This site on a redoxin domain-containing protein from unclassified Actinomycetota posed a problem of mixed chemistry. Aromatic side chains lay among acidic ones, so a binder had to cover greasy surface while accommodating charges that are costly to strip of water.

Target sequence: MGSTFGVGRQAPTFTLPATDGGTVSLSDYRGDWLPVLVFFVADDPRTLARLTAFSAAAEALWGLRGQLVGVAVAEPEDLRRVEESSGGLSFPLLSDADGRVSRSYSAFGGPGSEATPLAVVVDRSGKIVWSGRDDQATPMAVIAAFRDVVR

Starting nanobody (VHH): QVQLVESGGGLVQAGDSLRLSCAASGRTSSIVGVAWFRQAPGKEREFVAAIMWNSGKTYYADSVRGRFTISKDNAKNTVNLRMNSLKSEDTAIYYCAARTRYGLEGYDSEGGYTYWGQGTQVTVSS

A model of the two together, with the target as the first chain:
Amino acid sequence: MGSTFGVGRQAPTFTLPATDGGTVSLSDYRGDWLPVLVFFVADDPRTLARLTAFSAAAEALWGLRGQLVGVAVAEPEDLRRVEESSGGLSFPLLSDADGRVSRSYSAFGGPGSEATPLAVVVDRSGKIVWSGRDDQATPMAVIAAFRDVVR
Amino acid sequence: QVQLVESGGGLVQAGDSLRLSCAASGRTSSIVGVAWFRQAPGKEREFVAAIMWNSGKTYYADSVRGRFTISKDNAKNTVNLRMNSLKSEDTAIYYCAARTRYGLEGYDSEGGYTYWGQGTQVTVSS
């Protein structure tokens, strides 16, 4: 069973290194912003296209008070390479090097499976109000869900 | 790297108008937003106005709303601040700043902006 992850539950907390040398905590969003957590696999061949699509949607989410944050099991150096390969991203990437945060969100697939795309929307109180995997972990699905949740 | 250069500052009378420009160079394709901040003598630097590069959406501090207009010229990579009905309280060094991310900081927070110009002085006399 493991973590208490799920819609309606409190989001697992974290403090993770960002690629710019600082740190980001889930609690940094309290108040006016709703974090949109995008879990990804740094060396997956689909990652650049996926992150670029989210980067293109970032302003629309930001206008609705949503803040995109990418999280991956990778060292900061590996994530900087992802940023460079994308030509730059409009949202931060966080290093979950030991995988503890990703596991608490059940962002990995089961034993022997590939990592599964996951997006999570967290409200002002730290509660998970939406999550989507696979074909629901897209910018379009997140924006649609975000508008339903925050209205 | 992005470089920003402000121009158009000067000495004007209360009630006058003035137009500031911010010219961007370097990796300008990475810019997602530009803002003007200002710092009056003895005060902290404060937000004035912002424009988002992709949408063109604009934001204003309450103290300038209705008097100032921010706009962009994509062909010249410039952002302009038209300042009407100037008051002595508008006296400040005006800074242009650019952001490349929509991260944790709102449009009105200095921390959201990575690249900064050197500033241009605006002095409004009565």
């Amino acid at each position: 069973m493991g973590s208490t992850f799920g819609v309606g539950r409190q989001a697992p907390t974290f403090t993770l290194p960002a690629t710019d040398g600082g740190t980001v905590s889930l609690s940094d969003y309290r108040g006016d912003w709703l974090p949109v957590l995008v879990f990804f696999v740094a060396d997956d061949p689909r990652t650049l296209a996926r992150l670029t699509a989210f980067s293109a949607a970032a302003e629309a989410l930001w206008g609705l008070r949503g803040q995109l944050v990418g999280v991956a099991v990778a060292e900061p150096e590996d994530l900087r390479r992802v940023e460079e390969s994308s030509g730059g991203l409009s949202f931060p990437l966080l290093s979950d090097a030991d995988g503890r945060v990703s596991r608490s969100y059940s962002a990995f697939g089961g034993p022997g499976s590939e990592a599964t795309p996951l997006a999570v929307v967290v409200d002002r109180s730290g509660k998970i109000v939406w999550s989507g995997r696979d074909d629901q972990a897209t910018p379009m699905a997140v924006i649609a869900a975000f508008r339903d949740v925050v209205r | 790297q992005v470089q920003l250069v402000e121009s158009g500052g000067g000495l004007v009378q209360a009630g006058d108008s003035l137009r500031l420009s911010c010219a961007a160079s370097g990796r300008t394709s990475s810019i997602v937003g530009v803002a003007w901040f200002r710092q009056a003598p003895g005060k902290e630097r404060e937000f004035v106005a912002a424009i988002m590069w992709n949408s063109g959406k604009t934001y204003y501090a309450d103290s300038v709303r209705g008097r100032f207009t921010i706009s962009k010229d994509n062909a010249k990579n410039t952002v302009n601040l038209r300042m009407n009905s100037l008051k002595s309280e508008d006296t400040a060094i005006y800074y242009c700043a650019a952001r490349t991310r929509y991260g944790l900081e709102g449009y009105d927070s200095e921390g959201g902006y990575t690249y900064w110009g050197q500033g241009t002085q605006v002095t409004v006399s009565s």

All structures and outcomes here were model predictions, with none checked by experiment. Numbering ran sequentially along each chain, without an antibody scheme.

At the start, the binder's CDR3 reached target residues including Tyr29, Trp62, Glu83 and Ser90, while CDR2 met target Glu59 and Trp62. Each candidate was made from the best binder so far, the incumbent.

## Candidate 1: positions 100 and 102

Changing threonine 100 to asparagine and tyrosine 102 to alanine, both in CDR3, lowered computed binding. Thr100 had only grazed the target, whereas Tyr102 had rested against target Ala58, Glu59, Trp62 and Ser90 and hydrogen-bonded to Glu59. The candidate had no reliable pose. Loss of the ring was a plausible cause, but the two changes could not be separated.

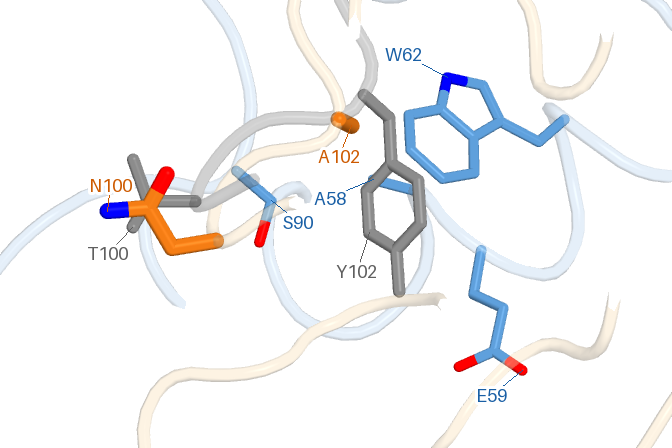
Tyrosine 102 to alanine and threonine 100 to asparagine (old side chains gray, new orange), with target Ala58, Glu59, Trp62 and Ser90 in blue. The close-ups each come from a single predicted structure, whose polar contacts are dashed; the description keeps to bonds found in a majority of the models.

## Candidate 2: positions 99 and 107

With arginine 99 changed to tyrosine and tyrosine 107 to asparagine, this candidate underperformed badly in silico. Both original CDR3 residues had leaned on target Trp62, whose indole suits cationic and aromatic neighbours. Uncovering it may have been costly, though the new pose was too uncertain to confirm that.

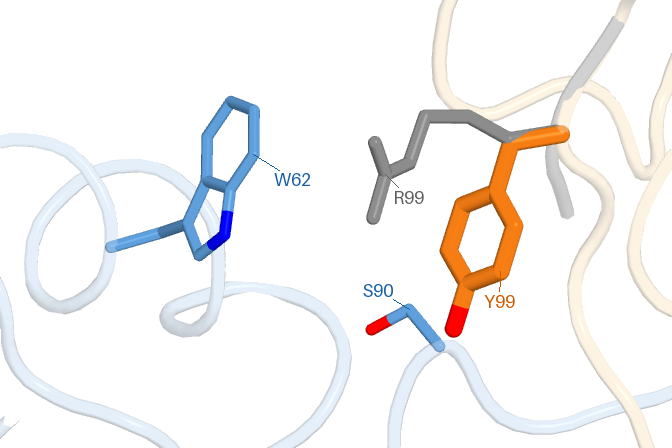
Arginine 99 to tyrosine, overlaid on the earlier design's pose, with target Trp62 and Ser90.

## Candidate 3: position 102

Tyrosine 102 to tryptophan left computed binding about level and was not kept. The indole still lay against target Ala58, Glu59 and Trp62, but only the backbone hydrogen bond to target Ser90 survived, and binder Arg99 lost contact with Trp62. Aromatic coverage may have made up for those losses.

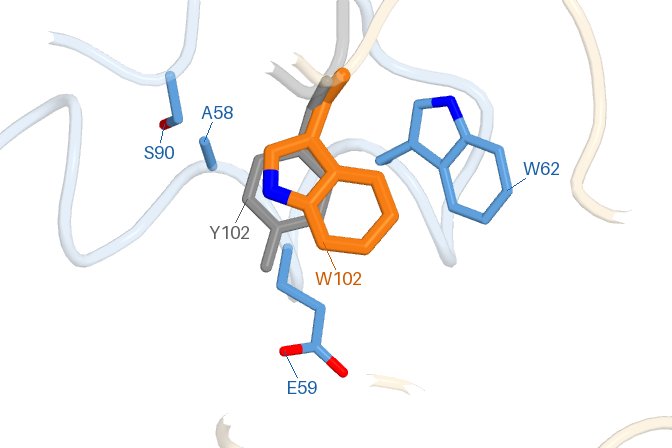
Tyrosine 102 to tryptophan, with target Ala58, Glu59, Trp62 and Ser90.

## Candidate 4: positions 101 and 104

A candidate combining arginine 101 to aspartate with leucine 104 to glycine in CDR3 was predicted to bind more weakly. Arg101 had formed a salt bridge with target Glu83, and Leu104 had nestled against target Tyr29. No dependable pose emerged, and the reversed charge, the missing hydrophobic side chain or both could have been responsible.

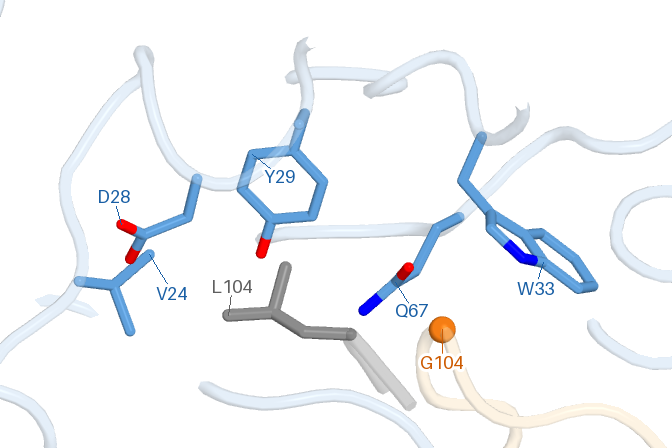
Leucine 104 to glycine, with target Asp28, Tyr29, Trp33 and Gln67.

## Candidate 5: position 104

Computed binding fell steeply on changing leucine 104 to lysine. Besides covering target Tyr29, the leucine had hydrogen-bonded through its backbone to target Gln67. The lysine could not be placed with confidence, but this patch probably preferred a nonpolar partner to a charge that needed water.

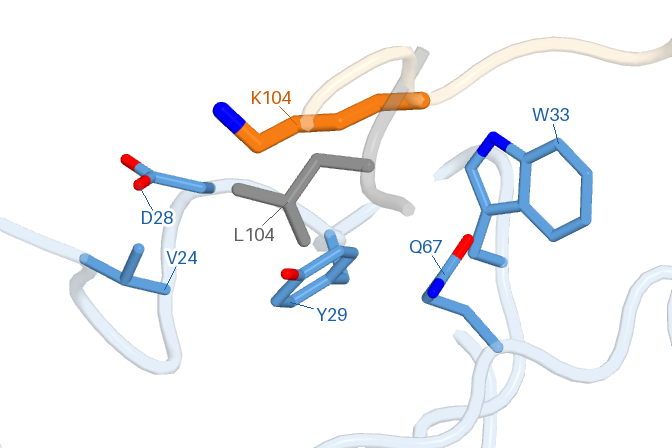
Leucine 104 to lysine, with target Asp28, Tyr29, Trp33 and Gln67.

## Candidate 6: position 105

Glutamate 105 to asparagine in CDR3 outperformed the starting design in silico, giving a new incumbent. The glutamate had skimmed target Trp33, Trp62 and Gln67, and the asparagine skimmed just the tryptophans. These contacts did not explain the gain, though shedding a negative charge near an acidic site may have helped.

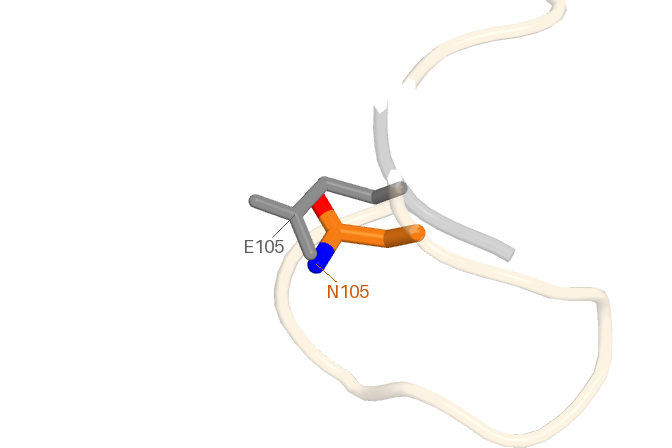
Glutamate 105 to asparagine, with no target residue near enough to draw.

## Candidate 7: position 102

Tyrosine 102 to phenylalanine raised computed binding and was carried forward with Asn105. The ring kept its packing, and the backbone kept its hydrogen bonds to target Gln67 and Ser90, while the bond to target Glu59 disappeared. Perhaps that bond had never repaid the cost of desolvating the hydroxyl.

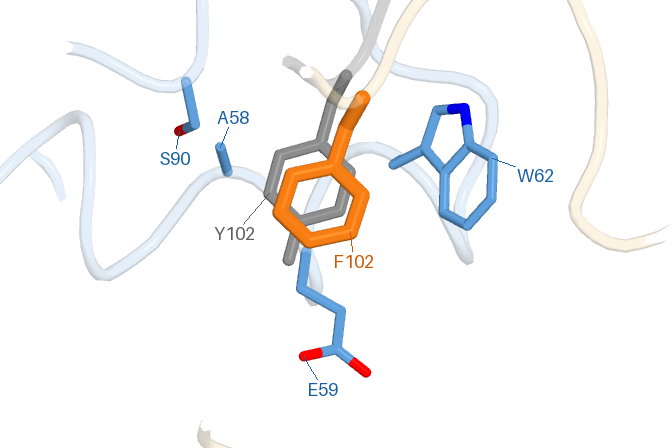
Tyrosine 102 to phenylalanine, with target Ala58, Glu59, Trp62 and Ser90.

## Candidate 8: position 101

Changing arginine 101 to glutamate sent computed binding sharply down. The new side chain still lay on the target loop around Ser90, but the salt bridge to target Glu83 was gone. Attraction had probably turned to repulsion, consistent with the earlier candidate carrying aspartate here.

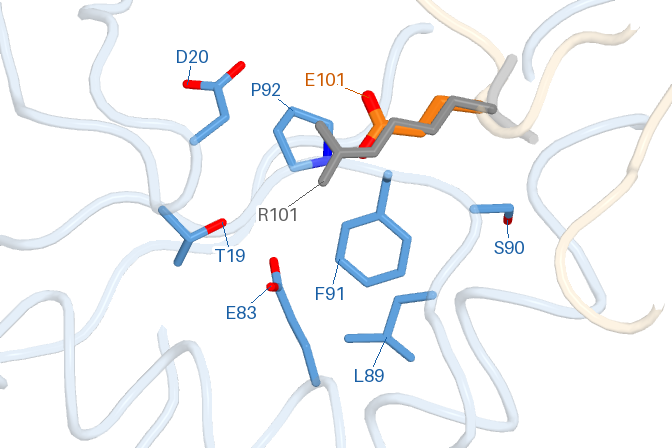
Arginine 101 to glutamate, with target Glu83, Ser90, Phe91 and Pro92.

## Candidate 9: position 102

With phenylalanine 102 changed to leucine, the nanobody was predicted to bind far more weakly. The ring had spanned target Ala58, Glu59, Trp62 and Ser90, whereas leucine yielded no trustworthy pose. Hydrophobicity alone seemed insufficient, since tyrosine, tryptophan and phenylalanine all offered a flat face that leucine and alanine lacked.

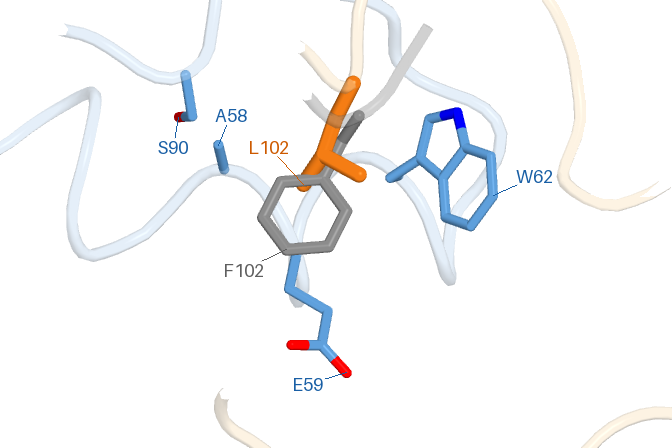
Phenylalanine 102 to leucine, with target Ala58, Glu59, Trp62 and Ser90.

## Candidate 10: position 107

Tyrosine 107 to serine made little difference in silico, and the incumbent stood. By now the tyrosine only brushed target Trp62, as did the serine. This tolerance hinted that candidate 2 had suffered mainly from losing Arg99, although that change was never tested alone.

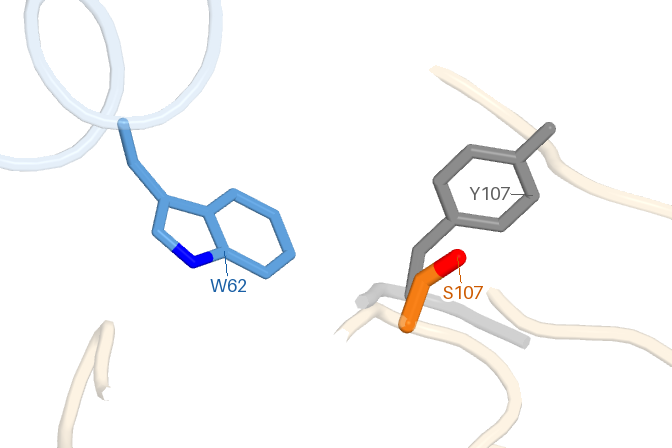
Tyrosine 107 to serine, beside target Trp62.

## Candidate 11: positions 100 and 103

Computed binding went up with threonine 100 to isoleucine and glycine 103 to threonine, and both CDR3 changes joined the incumbent. Ile100, like its predecessor, made only glancing contact with target Leu89 and Ser90. Thr103 kept a backbone hydrogen bond to target Trp62 but lost one to target Gln67. The contacts offered no explanation. The pair may have stiffened the loop, but neither change could be credited alone.

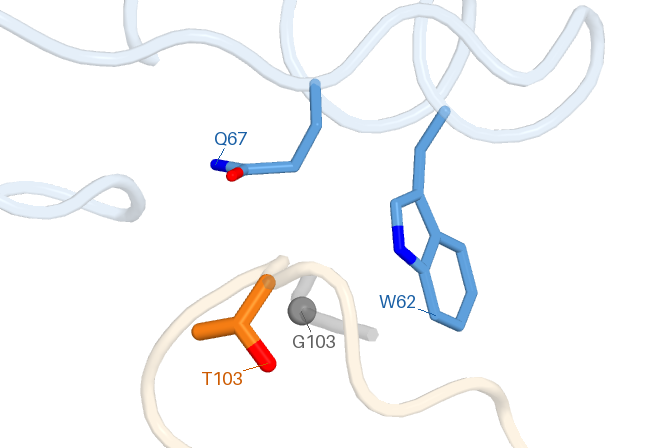
Glycine 103 to threonine, with target Trp62 and Gln67.

## Candidate 12: position 102

Reverting phenylalanine 102 to tyrosine underperformed the incumbent in silico. The hydrogen bond to target Glu59 returned, and the other contacts held. This echoed candidate 7 in a different loop background, supporting the inference that the hydroxyl cost more than it contributed.

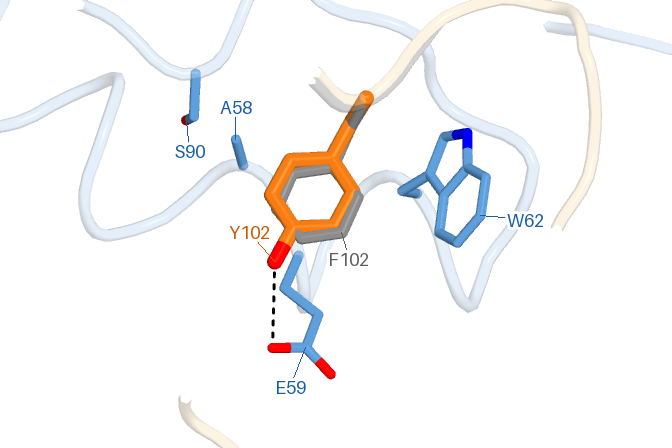
Phenylalanine 102 to tyrosine, with target Ala58, Glu59, Trp62 and Ser90.

## Candidate 13: position 55

In CDR2, serine 55 to glycine reduced computed binding. The serine's hydrogen bond to target Glu59 gave way to backbone bonds from binder Gly55 and Asn54. These apparently did not compensate, perhaps because glycine also loosened the loop.

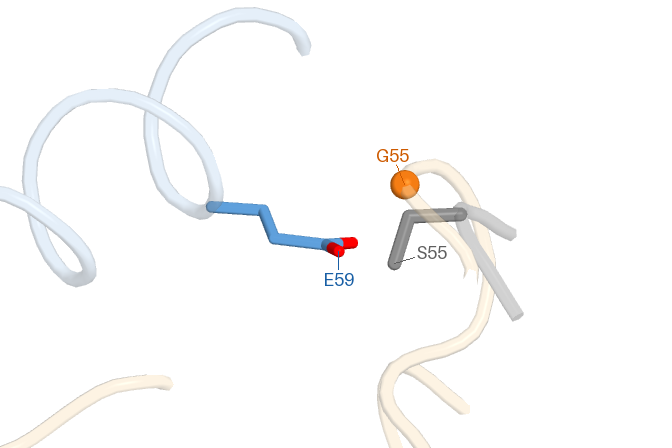
Serine 55 to glycine, beside target Glu59.

## Candidate 14: position 27

Arginine 27 to tyrosine in CDR1 roughly matched the incumbent in silico and was set aside. A salt bridge with target Glu84 was exchanged for a hydrogen bond to the backbone of target Gly87. Either the two were comparable or this position contributed little.

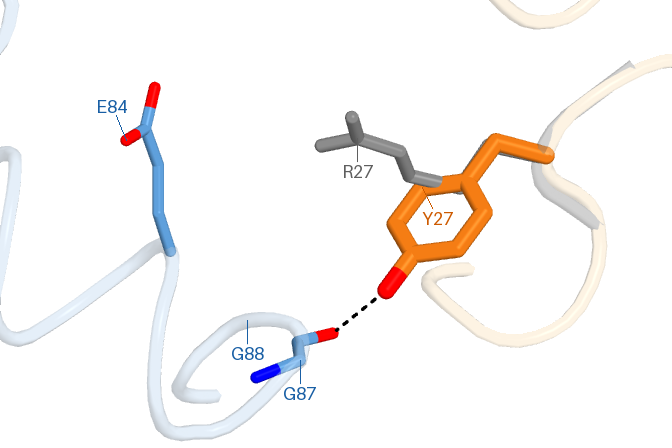
Arginine 27 to tyrosine, with target Glu84, Gly87 and Gly88.

## Candidate 15: position 107

Computed binding held steady with tyrosine 107 changed to phenylalanine, so tyrosine stayed. In this background, either ring sat against target Trp62. The hydroxyl appeared dispensable, and the earlier serine suggested that even the ring added little.

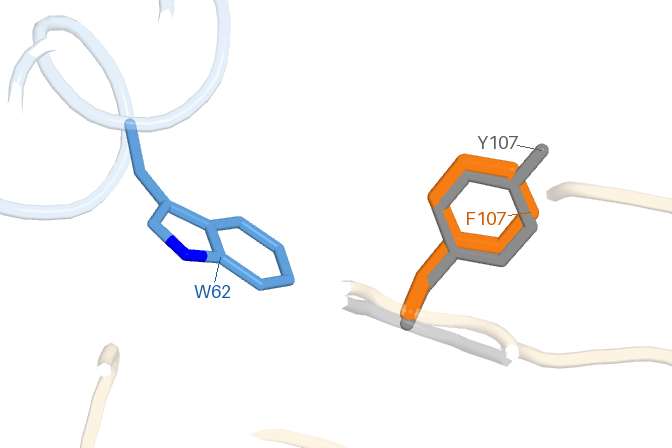
Tyrosine 107 to phenylalanine, beside target Trp62.

## Candidate 16: position 57

After lysine 57 was changed to arginine in CDR2, the candidate was predicted to bind about as tightly as the incumbent, which remained. Both side chains scarcely reached target Glu59, so exchanging one cation for another presumably altered little.

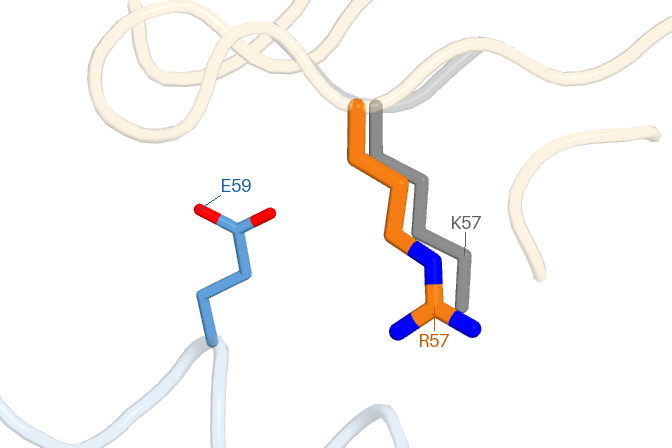
Lysine 57 to arginine, near target Glu59.

## The resulting design

Candidate 11 was the overall best, predicted to bind far more tightly than the start and with a confidently modelled interface. It carried threonine 100 to isoleucine, tyrosine 102 to phenylalanine, glycine 103 to threonine and glutamate 105 to asparagine.

Final sequence: QVQLVESGGGLVQAGDSLRLSCAASGRTSSIVGVAWFRQAPGKEREFVAAIMWNSGKTYYADSVRGRFTISKDNAKNTVNLRMNSLKSEDTAIYYCAARIRFTLNGYDSEGGYTYWGQGTQVTVSS

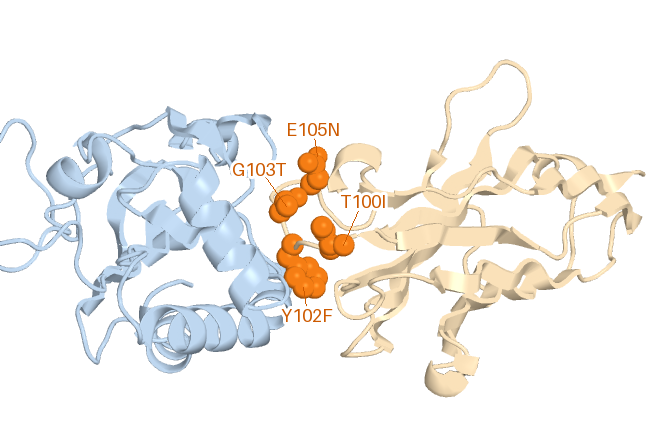
The final complex, with the target pale blue, the binder pale orange and side chains differing from the start as orange spheres.

## What the predictions favored

The predictions favored an interface carried by CDR3. Binder position 102 did best with a plain aromatic ring against target Ala58, Glu59 and Trp62, its backbone paired with target Ser90. On either side, they favored a cationic Arg101 facing target Glu83 and a nonpolar Leu104 beside target Tyr29 and Trp33. Binder Ser55 supplied a useful hydroxyl for target Glu59, and Arg99 on target Trp62 seemed worth keeping, on less direct evidence. Neutral Asn105 and the pairing of Ile100 with Thr103 were also preferred, while binder positions 27, 57 and 107 tolerated the single changes tried.

The choices to avoid were an acid at 101, an aliphatic side chain or a restored hydroxyl at 102, lysine at 104 and glycine at 55.